Biochemist: The target is the YlqD protein from Bacillales.

Target sequence: MKILQTATVKQILTEKSKRKLLETYMERKTQLLKECEQLRFEARKIEKSKKFQQAGLTANFEKETDRRKEKIKLLEFQIEQLHMLPLGSELKEKEVQAVVEIGIGDTWDEVSANKTIIIEDGVVKEIR

Starting nanobody: QVQLVESGGGMVQPGGSLRLSCAASGFTISEYTMSWVRRAPGKGPEWVSSIIDERGNTLYADSVKGRFTISRDNAKNTLYLQMNSLKPEDTALYYCAKLSFSGGEVSIDWGQGTQVTVSS

Backbone model:
Amino acid sequence: MKILQTATVKQILTEKSKRKLLETYMERKTQLLKECEQLRFEARKIEKSKKFQQAGLTANFEKETDRRKEKIKLLEFQIEQLHMLPLGSELKEKEVQAVVEIGIGDTWDEVSANKTIIIEDGVVKEIR
Amino acid sequence: QVQLVESGGGMVQPGGSLRLSCAASGFTISEYTMSWVRRAPGKGPEWVSSIIDERGNTLYADSVKGRFTISRDNAKNTLYLQMNSLKPEDTALYYCAKLSFSGGEVSIDWGQGTQVTVSS
């Protein structure tokens, strides 16, 4: 008899995947820093073109800059966490549904336990 | 809906102890890497400790090794941080964090934090 179960997918943090993630986070941080500079530049252009500048226009640019600074803080924390995690760490990605076959004589606790799928560099490394 | 609620903070003298709790709902804590992160006044976040996956391997920042112990109670879905031999530099807002992998990146869910103040 076949039953449906939830299986958890986890990614192994390898040297390869760690380098790729760090590069991605660093590129994203660099892009946000560039956006902050562009917002500052545009705000100064508007300020110079309107001698009696409305606080609302400046406040909008400050809001958008602050949102990006908060994203930069989150990225900095993510980069720190990634550096601190040892290679071989397992990070949960998602759940999938699995079909499990059961039969008379099976140990119920073993066949009914949810499975974990461990992926290493795109390959199923372990199912436990 | 993921929710993390920290508690157990307070004021304590140097050398004292506190136990922080983080009650989690909307997910099963043993399925995720769970972390304690602190933020001292005027500073960015500092990682303190993690408990990794259902195996329960633990990691500590050098600044807290031997003084702090991370643990969890899976039946109560609660993360703990036992803090011993507290120092004034441990003064911070302490957050519980859930780490996951989503869209090719680490995703973080935070609690509201609980204040720890170590002073004479």

Structural biologist: The structures and binding effects here all come from computation rather than measurement.

Biochemist: With each chain numbered sequentially, what does E to K at position 105, in the nanobody's CDR3, do?

Structural biologist: It is expected to hurt, so E105 stays. The replacement reverses a charge, but neither the starting design nor this variant is placed reliably on the target, so no contact can explain the result.

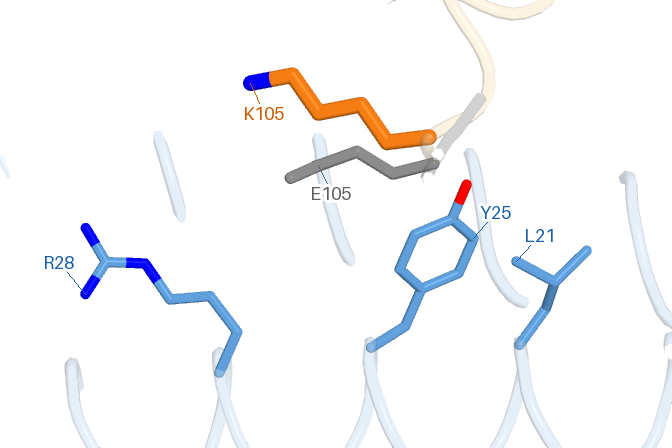
E to K at position 105, with the old side chain in gray, the new one in orange and target residues L21, Y25 and R28 in blue. Each close-up shows one of several predicted models, with close polar atoms joined by dashes; the description keeps to bonds found in a majority of the models.

Biochemist: What about L to I at position 99, also in CDR3?

Structural biologist: That is predicted to be tolerated, without a gain. The side chain keeps its size and hydrophobicity while its branch moves closer to the backbone. The binding pose remains uncertain, and L99 is kept.

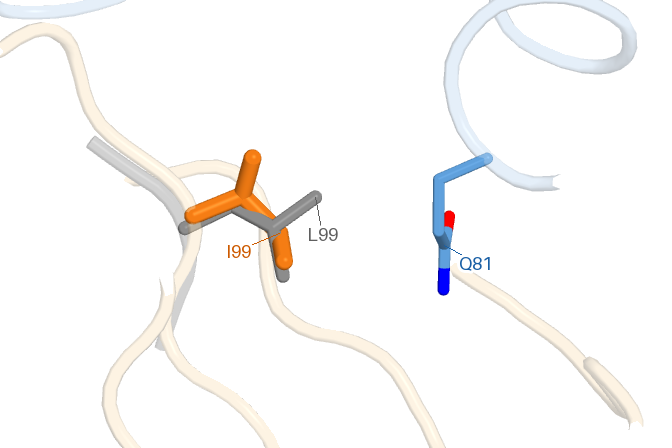
L to I at position 99, with target residue Q81.

Biochemist: And D to R at position 53, in CDR2?

Structural biologist: By the model, this variant is less likely to bind than the starting design. A short acid becomes a long, positively charged side chain, but with no dependable pose for either, the cause is unclear. D53 stays.

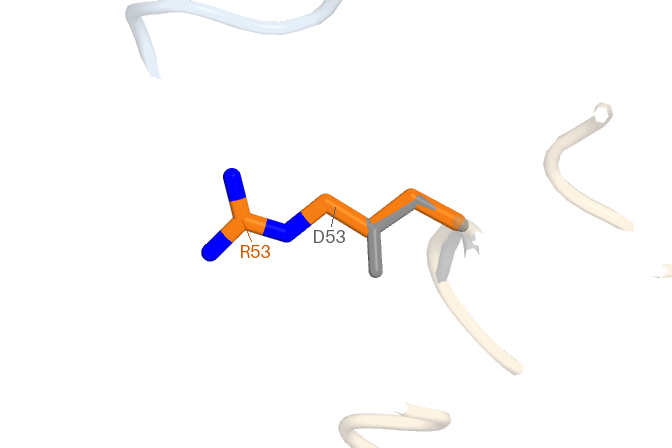
D to R at position 53, with the old binder superimposed on the new pose and no target residue near enough to draw.

Biochemist: How does S to H at position 35, in CDR1, fare?

Structural biologist: It is predicted to weaken binding and is dropped. Histidine's ring needs much more room than serine's hydroxyl, though the complex is too uncertain to show whether crowding is responsible.

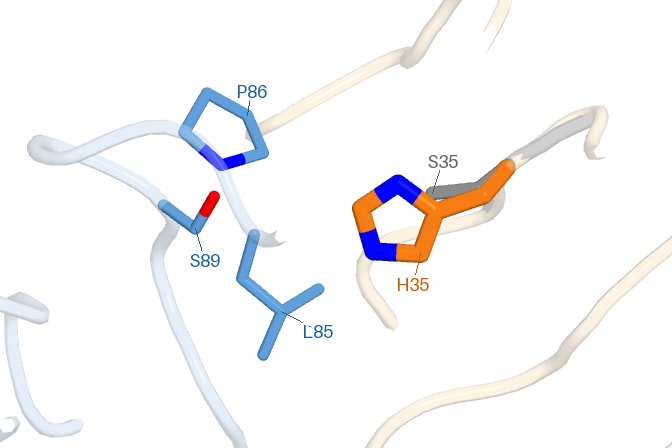
S to H at position 35, with the old binder superimposed on the new pose and target residues L85, P86 and S89.

Biochemist: Back in CDR2, what happens with E to S at position 54?

Structural biologist: Predicted binding is about the same. Trading the negative charge for a small hydroxyl group still leaves the nanobody without a well-defined position on the target. The starting sequence remains the best design so far.

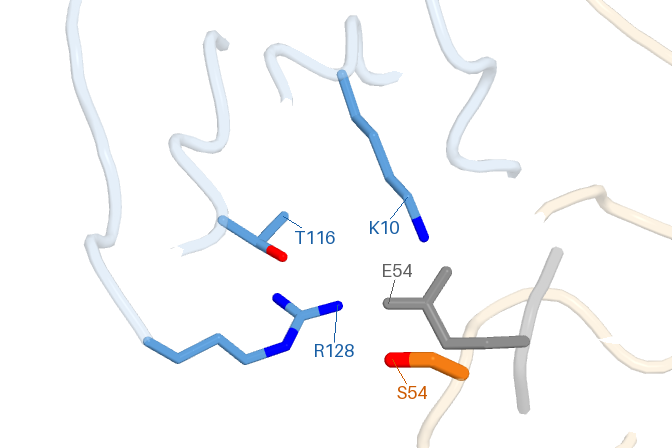
E to S at position 54, with target residues K10, T116 and R128.

Biochemist: What about I to N at position 108, in CDR3?

Structural biologist: This is predicted to strengthen binding greatly. The nanobody now takes up a well-defined pose, in which its N108 forms a hydrogen bond with Q81 on a target helix. Asparagine's amide can both donate and accept hydrogen bonds, whereas isoleucine's side chain can do neither, so it is probably a better partner for that glutamine. This variant becomes the best design so far.

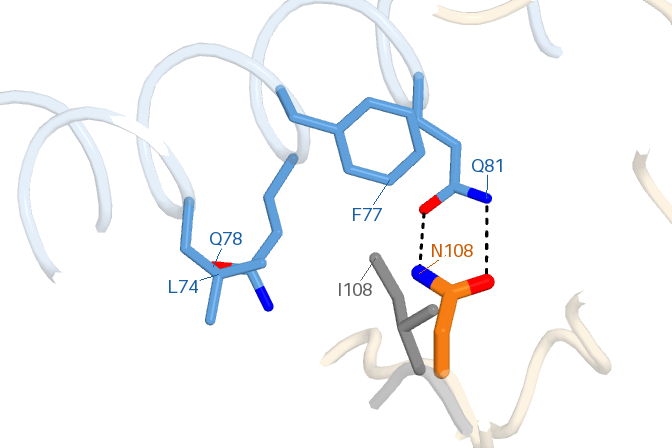
I to N at position 108, with target residues L74, F77, Q78 and Q81.

Biochemist: On that background, what does Y to E at position 32, in CDR1, do?

Structural biologist: It is predicted to be very damaging. The binder's Y32 lies against target K92 and forms a hydrogen bond with it, and with glutamate the pose becomes unreliable. An acid might seem a natural partner for lysine, but lysine also has a long hydrocarbon stem, which a broad ring may cover better. Y32 is retained.

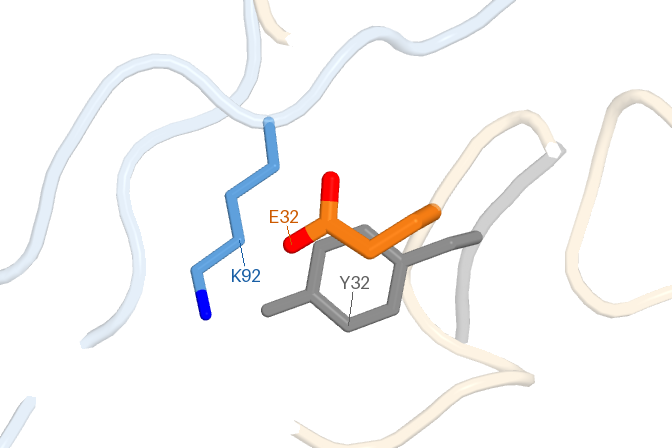
Y to E at position 32, with target residue K92.

Biochemist: And F to K at position 101, in CDR3?

Structural biologist: The model makes that variant far less likely to bind. The binder's F101 rests against Q11, L91 and E93 in the target's strands, while the lysine version has no convincing placement. Despite the nearby target acid, a charge may be costly to bury here, or may be repelled by target K92. F101 stays.

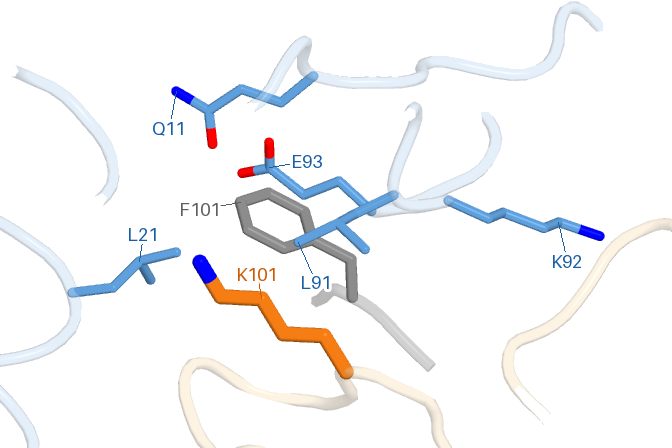
F to K at position 101, with target residues Q11, L21, L91, K92 and E93.

Biochemist: What comes of S to A at position 35?

Structural biologist: It is expected to hurt badly, so serine is kept. This CDR1 residue only grazes target Q81, yet removing its hydroxyl leaves the complex without a reliable pose. So faint a contact doesn't explain the loss. Since histidine is also unfavorable, serine's combination of small size and polarity may support the nanobody's own structure.

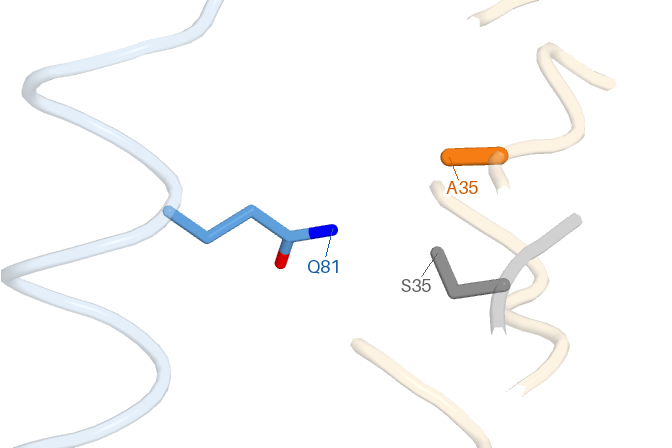
S to A at position 35, with target residue Q81.

Biochemist: How about V to W at position 106, in CDR3?

Structural biologist: That replacement is predicted to weaken binding sharply. The binder's V106 makes a backbone hydrogen bond to Y25 on a target helix, and with tryptophan the model no longer settles on a pose. The large, rigid indole may not fit while the loop is close enough to make that bond. The variant is set aside.

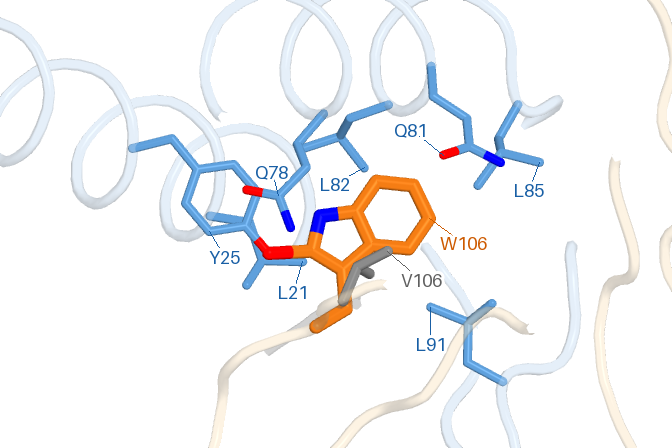
V to W at position 106, with target residues including Y25, Q81, L82 and L85.

Biochemist: What does N to F at position 108 do?

Structural biologist: It is predicted to be highly damaging. Phenylalanine presses against target Q78 and Q81, but gives up asparagine's hydrogen bond to Q81. In the binder's framework, R39 loses its salt bridge with target E70 and P45 loses contact with target K73, although R39 also escapes the like charge of K73. These distant changes suggest that the ring shifts how the whole nanobody sits. N108 stays.

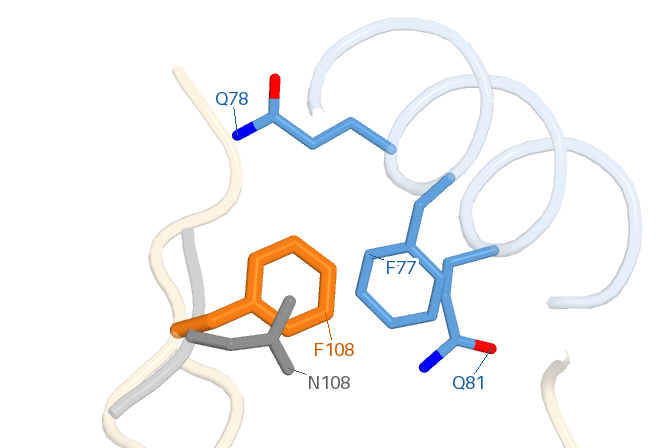
N to F at position 108, with target residues F77, Q78 and Q81.

Biochemist: And V to L at position 106?

Structural biologist: This one is expected to help. Leucine preserves the backbone hydrogen bond to target Y25 and adds packing against target Q81, L82 and L85, while the binder's L99 gains contact with target L91. One carbon longer than valine, yet smaller and more adaptable than tryptophan, leucine seems to reach a largely hydrophobic patch without crowding it. L106 joins N108 in the best design so far.

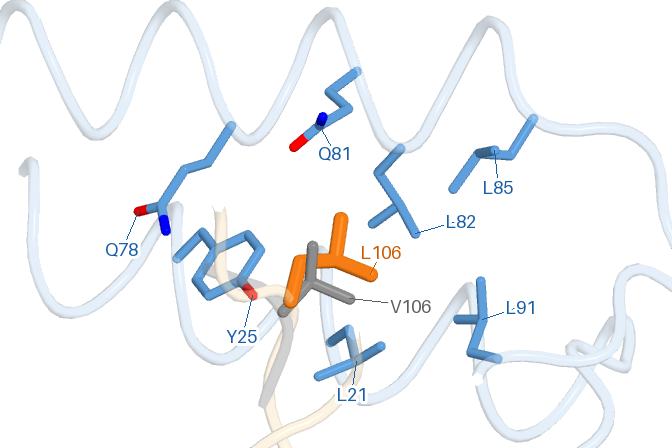
V to L at position 106, with target residues including Y25, Q81, L82, L85 and L91.

Biochemist: With those two in place, how does E to S at position 54 fare?

Structural biologist: It is predicted to be tolerated, with little change either way. The binder's E54 forms a salt bridge with K10 on a target strand, whereas serine makes no consistent contact. That ion pair may contribute little overall, as often happens when water can solvate both charges nearly as well. With nothing gained, E54 remains.

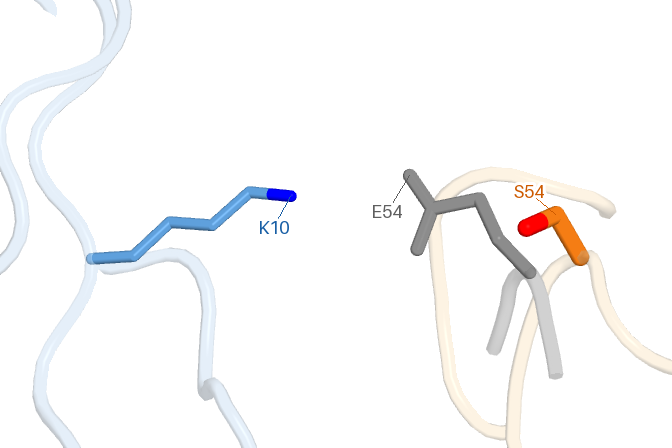
E to S at position 54, with target residue K10.

Biochemist: What about F to T at position 101?

Structural biologist: By the model, it is about as likely to bind as the best design so far. Threonine keeps the packing against target L91 and E93 and the hydrogen bond between its backbone and that of target K92. It loses contact with target Q11 but adds a hydrogen bond to E93, and the binder's L106 loses contact with target L85. The gain and losses may roughly cancel, and F101 is kept.

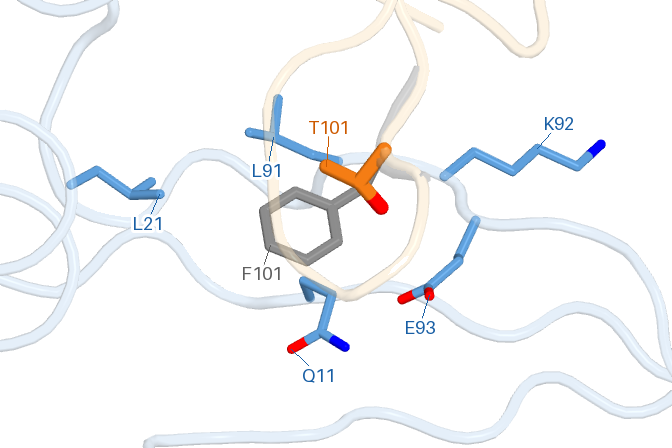
F to T at position 101, with target residues Q11, L21, L91, K92 and E93.

Biochemist: How does N to F at position 108 behave now that the binder carries L106?

Structural biologist: Again it is predicted to weaken binding greatly. The ring lies against target F77 and Q81, and the hydrogen bond to Q81 is gone. The binder's P45 also loses target K73, and its L99 loses target Q81 and L91. On both backgrounds, then, the ring's local packing appears to come at the expense of a polar contact and the wider fit. N108 is retained.

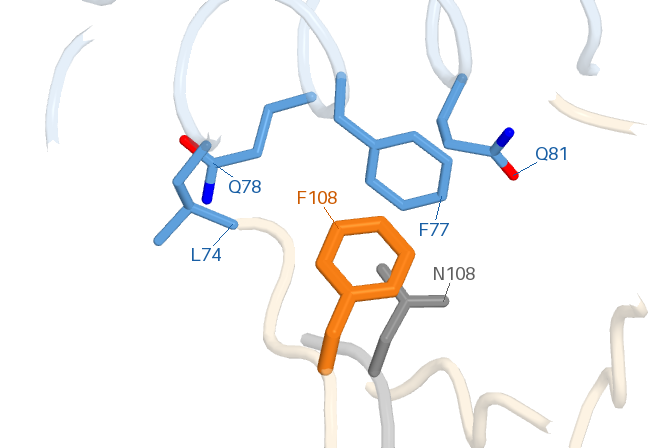
N to F at position 108, with target residues L74, F77, Q78 and Q81.

Biochemist: And F to N at position 101?

Structural biologist: That is predicted to be tolerated, though no better, so F101 stays. Like phenylalanine, asparagine sits against target Q11, L91 and E93 and pairs its backbone with that of target K92. Together with threonine, this suggests that the backbone pairing matters more than an aromatic ring. Lysine's poor result, on the earlier background, may therefore reflect its charge or length.

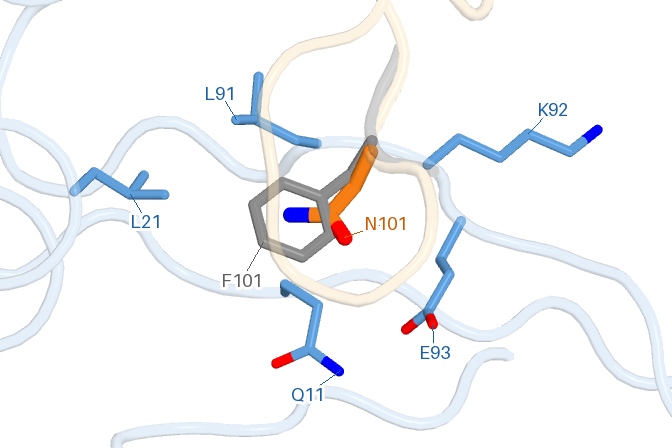
F to N at position 101, with target residues Q11, L21, L91, K92 and E93.

Biochemist: What happens with Y to F at position 32?

Structural biologist: It is expected to make little difference. In the best design so far, Y32 leans on target K92 without the earlier hydrogen bond, and phenylalanine does the same. The hydroxyl thus looks dispensable, while the glutamate result suggests that the ring, or at least an uncharged surface, matters. Y32 remains.

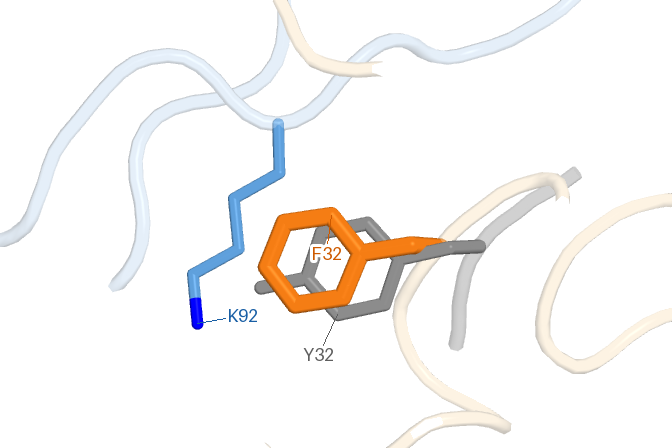
Y to F at position 32, with target residue K92.

Biochemist: How about T to I at position 33, in CDR1?

Structural biologist: The replacement is predicted to be advantageous. Threonine only brushes L85 in a target loop, whereas isoleucine packs against it. Both side chains branch next to the backbone, but isoleucine has an ethyl group in place of the hydroxyl, which plausibly gives it the reach and nonpolar surface to suit that leucine. I33 is carried forward.

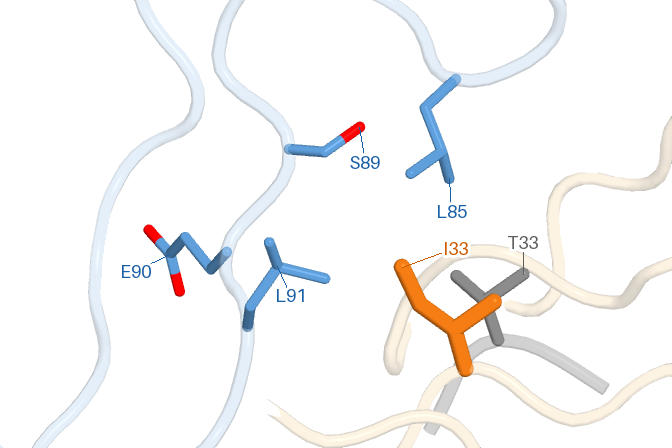
T to I at position 33, with target residues L85, S89, E90 and L91.

Biochemist: Which design comes out best overall?

Structural biologist: The one combining T to I at position 33, V to L at position 106 and I to N at position 108. It is predicted to bind far better than the starting design, and its interface is modelled with confidence.

Its sequence is: QVQLVESGGGMVQPGGSLRLSCAASGFTISEYIMSWVRRAPGKGPEWVSSIIDERGNTLYADSVKGRFTISRDNAKNTLYLQMNSLKPEDTALYYCAKLSFSGGELSNDWGQGTQVTVSS

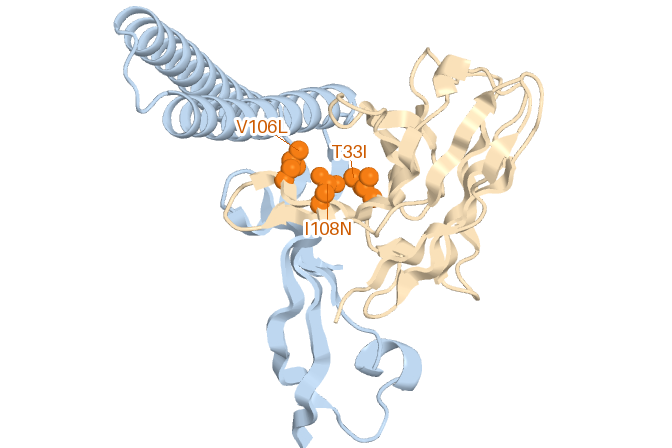
The whole final complex, with the target in pale blue, the binder in pale orange and the side chains that differ from the start as orange spheres.

Biochemist: So what does this target want from a binder?

Structural biologist: The predictions favor a compact polar side chain at binder position 108, where asparagine forms a hydrogen bond with target Q81. They also favor medium-sized aliphatic residues at positions 106 and 33. In the final design, the binder's L106 contacts target Q81 and L82 while its backbone bonds to target Y25, and the binder's I33 covers target L85. The binder's L99 adds packing against target Q81, L85 and L91.

Along the target's strands, the model prefers an aromatic ring at binder position 32, against target K92, and an uncharged residue at 101 that keeps the backbone pairing with that lysine. Phenylalanine, threonine and asparagine all serve at 101. Serine is favored at binder position 35, for reasons the contacts leave open, while the salt bridge from binder E54 appears optional.

Other modelled contacts are of less certain weight. The binder's E105 pairs with target R28, which may be why lysine is disfavored at 105. In the binder's framework, V37, P45 and W110 gather around target F77, W47 meets target E80 and M84, and R39 pairs with target E70, but no variant changes those framework residues.

On the binder, the predictions argue against isoleucine or phenylalanine at 108, tryptophan at 106, lysine at 101 or 105, glutamate at 32, arginine at 53, and alanine or histidine at 35. They favor modest additions of hydrophobic surface around target L82 and L85, with the hydrogen bond to target Q81 left intact.